The target is the S4 RNA-binding domain of tyrosine--tRNA ligase from *Mycoplasma mycoides* subsp. *mycoides* SC.

Target sequence, numbered sequentially from 1: TKVIDALIEVKAASSKREAREFLTNKAIMINNQIIEDENTLISSFDLIQNKYLLVKKGKKKYFVILIK

Starting nanobody, numbered the same way: QVQLQESGGGLVQAGGSLRLSCAASERAPNIFAMGWFRQGPGKEREFAAAIGLVLGNTYYADSVKGRFTISRDNDKNTVYLQMNSLKPDDTAVYYCAAQLSYDEDEGFRPSVYDYWGQGTQVTVSS

Every structure and every outcome in what follows comes from a computer model; nothing has been measured at the bench.

## Candidate 1

The first candidate is L53M+S101D. In the starting design, L53 sits in CDR2, and its backbone hydrogen-bonds to the target's Q49. S101 sits in CDR3, against the target's F63. One substitution swaps a greasy side chain for another; the other puts a negative charge where a small serine was.

Classification for L53M+S101D: strongly affinity-reducing, by prediction. The starting design remains the incumbent. The model doesn't settle on a dependable arrangement, so there are no new contacts to trust. A likely contributor is the aspartate, since a charged group is a poor companion for a phenylalanine ring, but the pair doesn't separate the two effects.

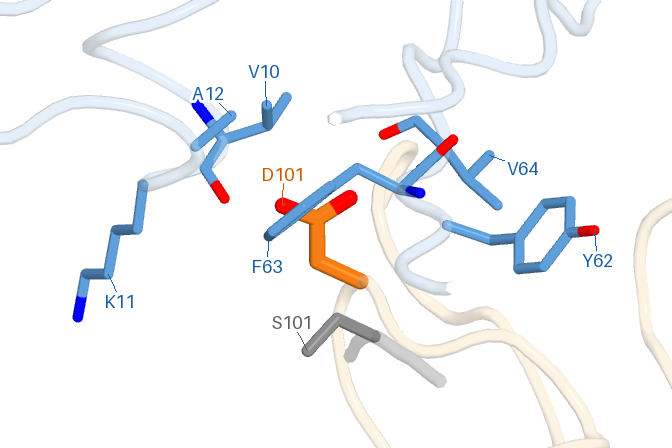
The S101D substitution laid onto the earlier design's pose, with the old side chain in gray, the new one in orange and target residues including Y62, F63 and V64 in blue. Dashes in these pictures mark polar contacts in a single prediction; the description keeps to bonds found in a majority of the models.

## Candidate 2

Next is Y102E+D103W, two neighbours in CDR3. Y102 lies against the target's Y62 and also pairs with it backbone to backbone. D103 rests on the target's K61. So an aromatic becomes an acid, and an acid becomes a large aromatic.

The Y102E+D103W variant is a drop; it is predicted to bind the target far worse. The incumbent stays. Again the model offers no reliable placement for either new side chain. The probable trouble is that the ring beside Y62 and the negative charge beside K61 both disappear at once.

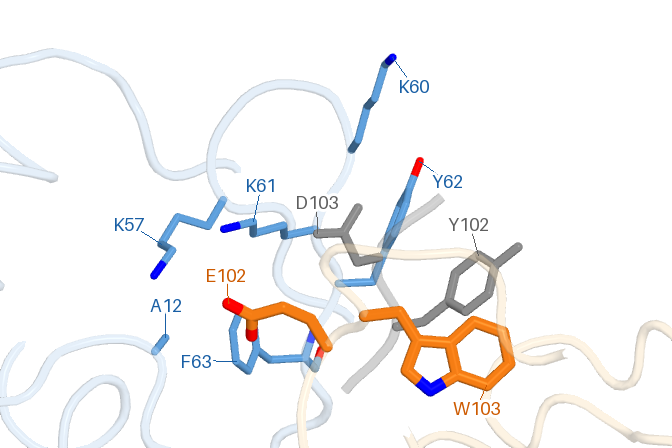
Y102E and D103W laid onto the earlier design's pose, with target residues K60, K61, Y62 and F63 among those drawn.

## Candidate 3

Now F32Y+Y102F. F32, in CDR1, nestles against the target's L54, Y62 and V64. Y102 is the CDR3 residue we have just met, on Y62. One position gains a hydroxyl group and the other loses one.

Following F32Y+Y102F, predicted binding to the target is enhanced. Both substitutions are carried forward, and this is the new incumbent. Y32 touches the same three target residues as F32 did, and F102 keeps both its packing and its backbone pairing with Y62. The listed contacts therefore don't explain the gain, and we can't say which substitution earns it.

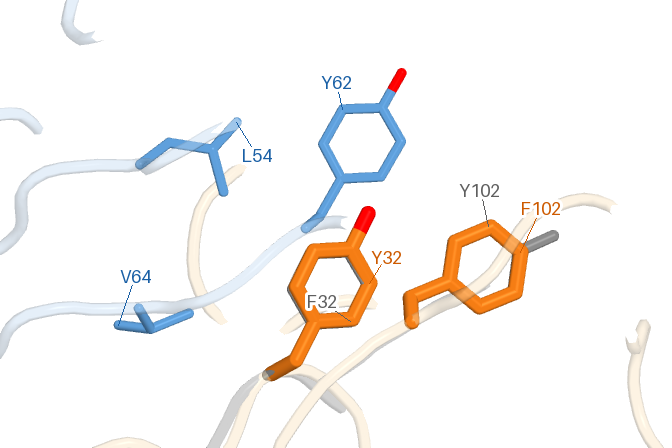
F32Y and Y102F beside target residues L54, Y62 and V64.

## Candidate 4

This candidate is P29R+N30S, both in CDR1. P29 only grazes the target's L66. The side chain of N30 hydrogen-bonds to the backbone of that same L66. The arginine brings length and positive charge; the serine is a shorter polar residue.

Classification for P29R+N30S: affinity-neutral, as far as the model can tell. The incumbent stays. R29 forms a salt bridge with the target's E9 and rests on L66, while S30 now hydrogen-bonds to the backbone of V64 instead. A new salt bridge on paper thus brings no predicted gain; perhaps the altered bonding at position 30 offsets it.

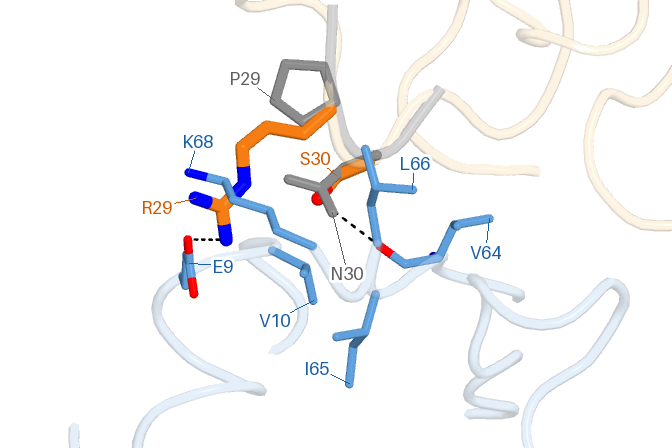
P29R and N30S, with target residues E9, V64 and L66 among those drawn.

## Candidate 5

We return to CDR3 with L100M+S101M. In the incumbent, L100 makes only slight contact with the target's F63 and V64, and S101 sits against F63. Two long, flexible, greasy side chains now stand side by side.

The L100M+S101M variant is a drop; the model expects it to bind the target worse. The incumbent stays. M101 actually reaches more of the target, covering K61 as well as F63, and the binder's D103 gains a salt bridge with K61. However, framework residue N74 loses its hydrogen bond to Q49. A plausible reading is that the extra bulk costs more than its contacts return.

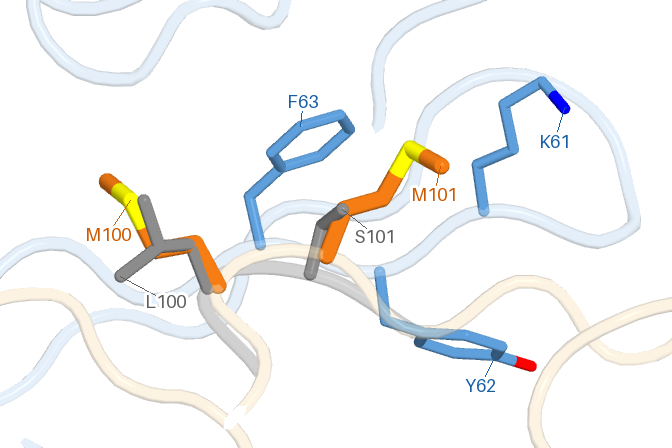
L100M and S101M near target residues K61, Y62 and F63.

## Candidate 6

Here we have I31P+Y32F in CDR1. I31 brushes the target's V64. Y32, carried forward from candidate 3, lies against L54, Y62 and V64. The second substitution restores the original phenylalanine, but in a changed background.

Following I31P+Y32F, predicted binding to the target is reduced. The incumbent stays. P31 still skims V64, but F32 no longer reaches L54, and the neighbouring N30 loses its hydrogen bond to the backbone of L66. Proline is rigid, so it may disturb this stretch of the loop. The phenylalanine can't be blamed on its own.

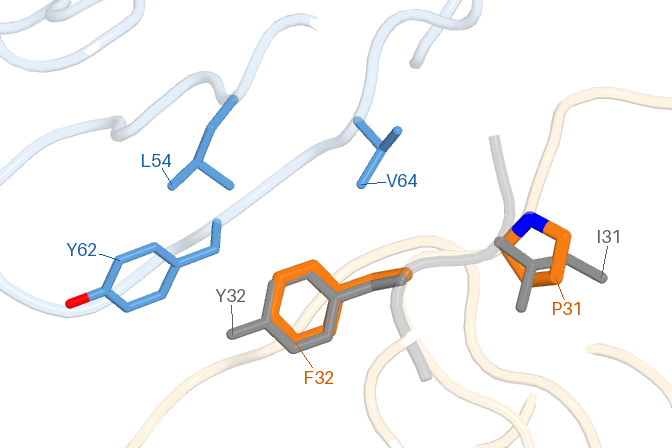
I31P and Y32F beside target residues L54, Y62 and V64.

## Candidate 7

In CDR2, the candidate is G52L+L53W. G52 has no lasting contact with the target. L53 supplies its backbone hydrogen bond to Q49. Both side chains grow considerably.

Classification for G52L+L53W: affinity-reducing, by prediction. The incumbent stays. L52 finds no steady partner on the target, and W53 merely skims Y52, without the bond to Q49. Elsewhere, Y32 loses its contact with L54 and N74 its hydrogen bond to Q49. The added bulk probably shifts the loop, though which residue does the damage is unresolved.

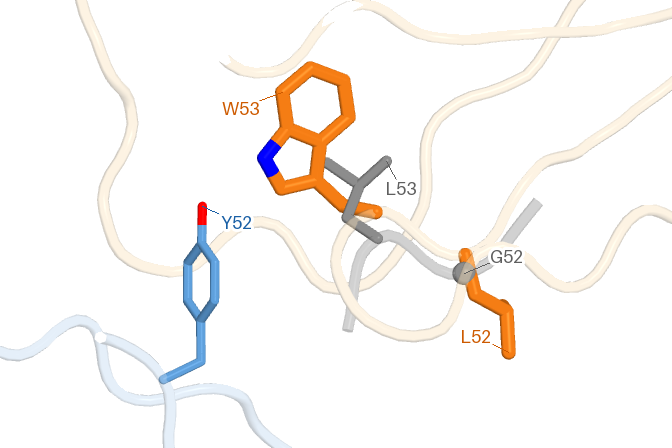
G52L and L53W, with target residue Y52.

## Candidate 8

Candidate 8 is Y32K+D103N. Y32 covers L54, Y62 and V64 from CDR1, and D103 sits on K61 from CDR3. The aromatic becomes a positively charged chain, and the acid becomes its neutral relative.

The Y32K+D103N variant is a drop; it is predicted to bind the target far worse. The incumbent stays. No trustworthy pose emerges, so new contacts can't be read. The likely problem at position 32 is a charge placed among largely hydrophobic neighbours, while position 103 gives up the charge that suits K61.

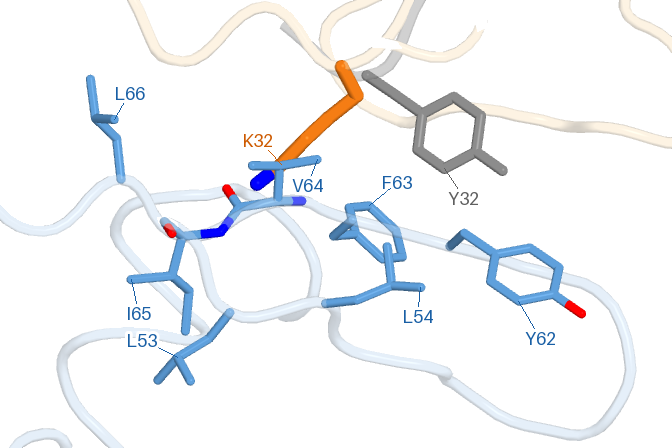
Y32K laid onto the earlier design's pose, with target residues L54, Y62 and V64 among those drawn.

## Candidate 9

Now V54D+D103Y. V54, in CDR2, is tucked against the target's I48, Y52 and V64, and its backbone hydrogen-bonds to Q49. D103 again rests on K61. An acid appears at one position and vanishes from the other.

Following V54D+D103Y, predicted binding to the target is strongly reduced. The incumbent stays. The model can't place the new residues with confidence. Aspartate is a poor substitute for valine in a greasy pocket, which may account for part of the loss, but D103Y could contribute as well.

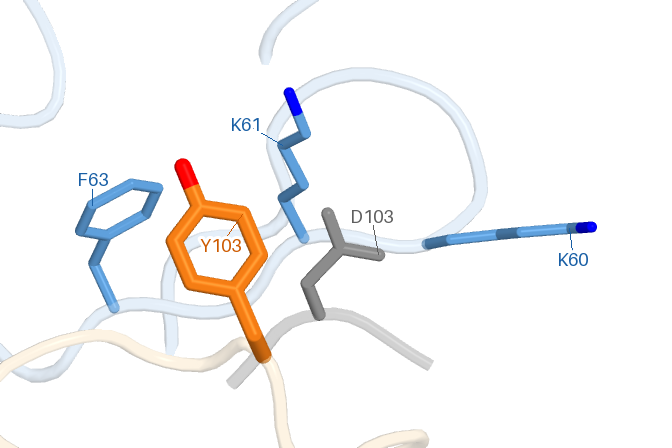
D103Y laid onto the earlier design's pose, with target residues K60, K61 and F63.

## Candidate 10

The next candidate is L53I+E104L. L53 provides the backbone bond to Q49. E104, in CDR3, is busier: it pairs backbone to backbone with the target's K60, lies against K60 and Y62, and hydrogen-bonds to Y62.

Classification for L53I+E104L: strongly affinity-reducing, by prediction. The incumbent stays. There is no dependable pose from which to list new contacts. Leucine can offer neither a negative charge to K60 nor a side-chain hydrogen bond to Y62, so E104L is a reasonable suspect. This pairing alone doesn't prove it.

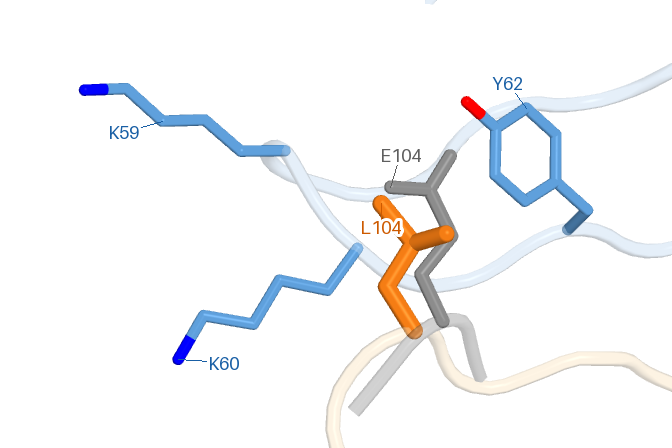
E104L, with target residues K59, K60 and Y62.

## Candidate 11

This one is P29A+Q99M. P29, in CDR1, just grazes L66. Q99, in CDR3, has no steady contact with the target. Neither is a major player in the modelled interface.

The P29A+Q99M variant is a keeper; it is predicted to bind the target better. Both substitutions are carried forward in a new incumbent. A29 still only grazes L66, and M99 still has no steady target partner. The contacts leave this improvement unexplained, and neither substitution can claim the credit.

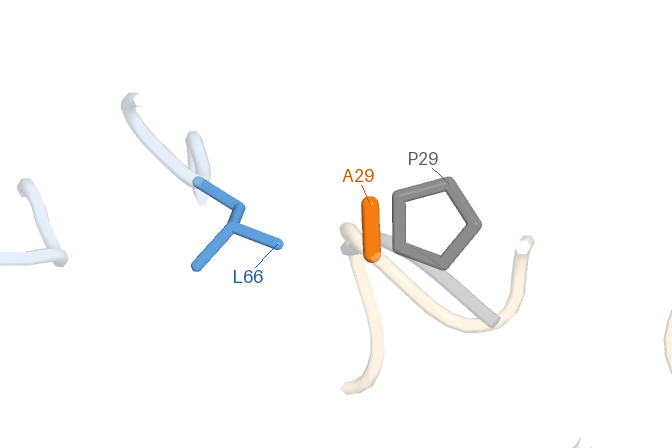
P29A near target residue L66.

## Candidate 12

Candidate 12 is Y32N+D103T. Both old residues are familiar: Y32 against L54, Y62 and V64, and D103 on K61. Each becomes a smaller, uncharged polar residue.

Following Y32N+D103T, predicted binding to the target is strongly reduced. The incumbent stays. Once more, the modelled pose is too uncertain to give contacts. Asparagine has no aromatic ring to cover that hydrophobic patch, and threonine has no charge for K61. Either loss, or both, could matter.

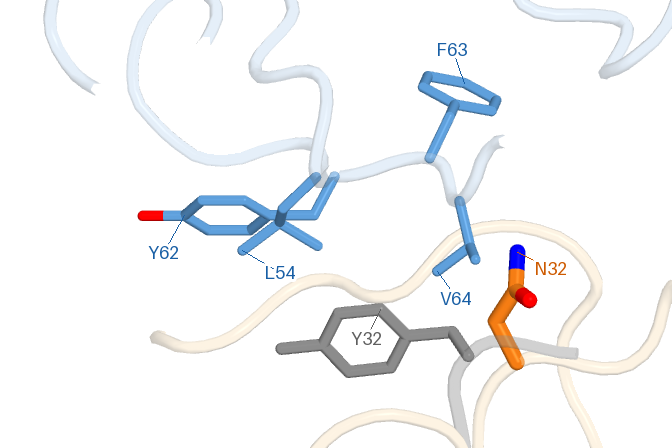
Y32N, with target residues L54, Y62, F63 and V64.

## Candidate 13

Now Y32F+E104R. Y32 holds its usual place in CDR1. E104 pairs with the backbone of K60, touches K60 and Y62, and hydrogen-bonds to Y62. The first substitution is mild; the second reverses a charge.

Classification for Y32F+E104R: strongly affinity-reducing, by prediction. The incumbent stays, and the new side chains have no reliable placement. Arginine facing K60 sets positive against positive, which is the likelier source of trouble, although Y32F is not cleared.

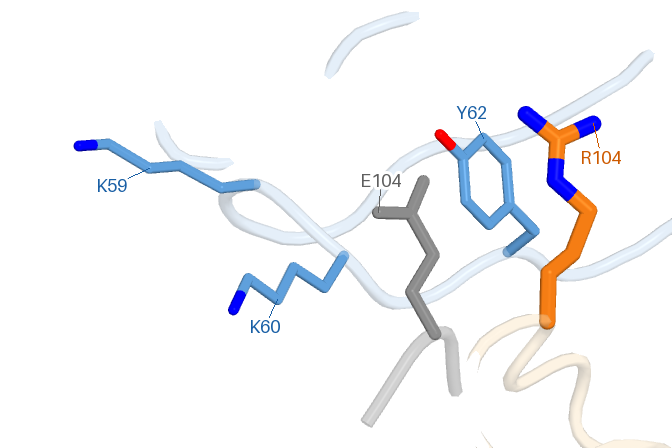
E104R laid onto the earlier design's pose, with target residues K59, K60 and Y62.

## Candidate 14

Back in CDR2, we have L53Y+L55R. In this incumbent, L53 has only light contact with Q49 and Y52, while L55 sits firmly against the target's L54.

The L53Y+L55R variant is a drop; the model expects it to bind the target worse. The incumbent stays. Y53 just touches Y52, and R55 makes only passing contact with I48, Q49 and L54. The binder's R72 gains a hydrogen bond to Y52, but N74 loses its own to Q49. Replacing a leucine that meets a leucine with a charged chain probably weakens that patch.

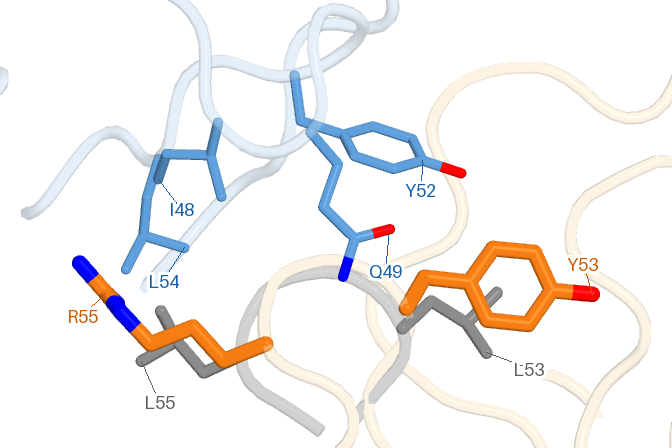
L53Y and L55R, with target residues I48, Q49, Y52 and L54.

## Candidate 15

Here the candidate is A28I+S111G. A28 is in CDR1 and S111 in CDR3, and neither has a steady contact with the target. One side chain grows, and the other is removed altogether.

Following A28I+S111G, predicted binding to the target is enhanced. Both substitutions are carried forward, giving a new incumbent. I28 and G111 remain out of steady contact, so the interface offers no explanation, and the two effects can't be separated.

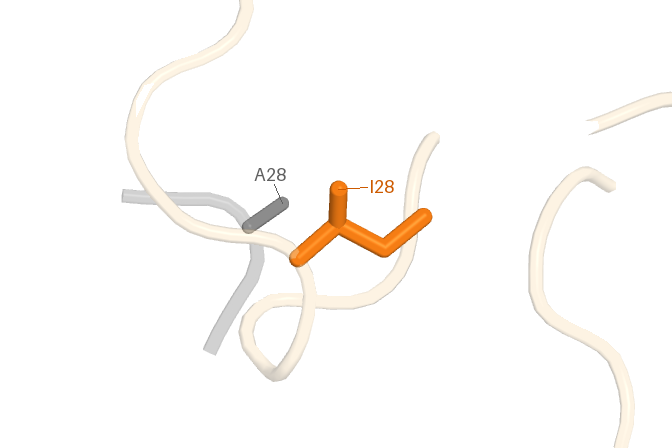
A28I, at a position with no target residue close enough to be drawn.

## Candidate 16

Next, L53I+Y113F. L53 supplies the backbone hydrogen bond to Q49. Y113, in CDR3, has no steady contact with the target.

Classification for L53I+Y113F: affinity-neutral, by prediction. The incumbent stays. I53 now rests on Y52, without the recorded bond to Q49, while F113 remains uninvolved. One contact may simply compensate for the other.

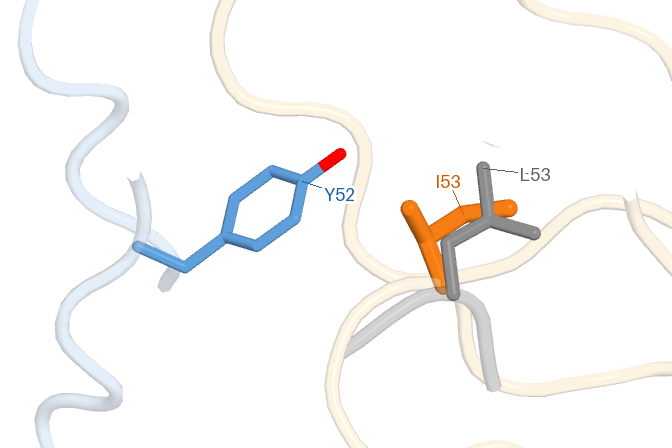
L53I beside target residue Y52.

## Candidate 17

L53I appears again, this time in L53I+L100K. L53 has the same bond to Q49, and L100 makes slight contact with V64.

The L53I+L100K variant brings no gain and no loss in the predictions. The incumbent stays. I53 settles on Y52 as before, and K100 skims F63 and V64. N30 loses its contact with V64, apparently without much net cost.

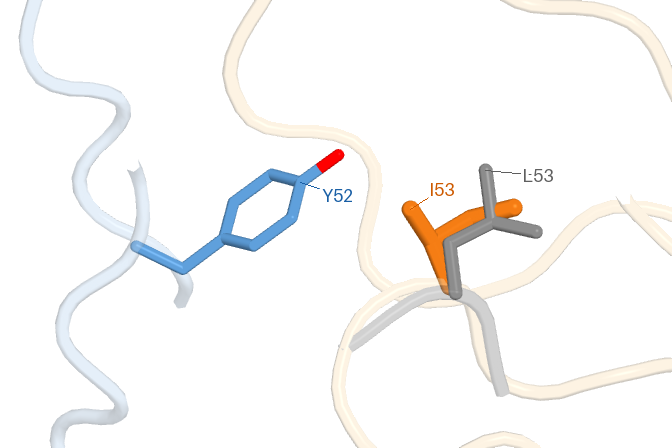
L53I beside target residue Y52 in the pairing with L100K.

## Where the design ends up

The best design is therefore the one set by candidate 15, carrying F32Y+Y102F+P29A+Q99M+A28I+S111G. It is predicted to bind far better than the starting nanobody, with moderate confidence in the modelled interface.

Final nanobody: QVQLQESGGGLVQAGGSLRLSCAASERIANIYAMGWFRQGPGKEREFAAAIGLVLGNTYYADSVKGRFTISRDNDKNTVYLQMNSLKPDDTAVYYCAAMLSFDEDEGFRPGVYDYWGQGTQVTVSS

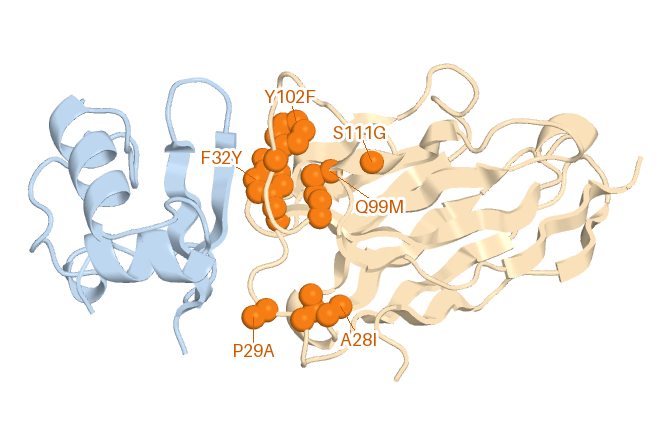
The whole final complex, with the target in pale blue, the binder in pale orange and the side chains that differ from the start as orange spheres.

## What this target wants from a binder

The predictions favor an aromatic at position 32, against L54, Y62 and V64. Lysine and asparagine both accompany large losses there, though always alongside a change at D103. Tyrosine is the safer choice over phenylalanine, but no candidate tests that alone. At 102, phenylalanine serves well against Y62.

The target's K60 and K61 call for acids. D103 and E104 look worth keeping: every replacement coincides with a large predicted loss, always in company. D105, never varied, makes a salt bridge with K60.

In CDR2, the predictions favor a compact greasy residue at 54 and leucine at 55; the charged replacements fare badly, again in pairs. Position 53 tolerates leucine or isoleucine, while methionine, tyrosine and tryptophan appear only in losing pairs. At 101, small serine is favored over aspartate or methionine. N30 can apparently become serine without loss.

Finally, avoid judging by contacts alone. An added salt bridge to E9 brings no predicted gain, while substitutions at 28, 29, 99 and 111 accompany improvements that the interface doesn't explain.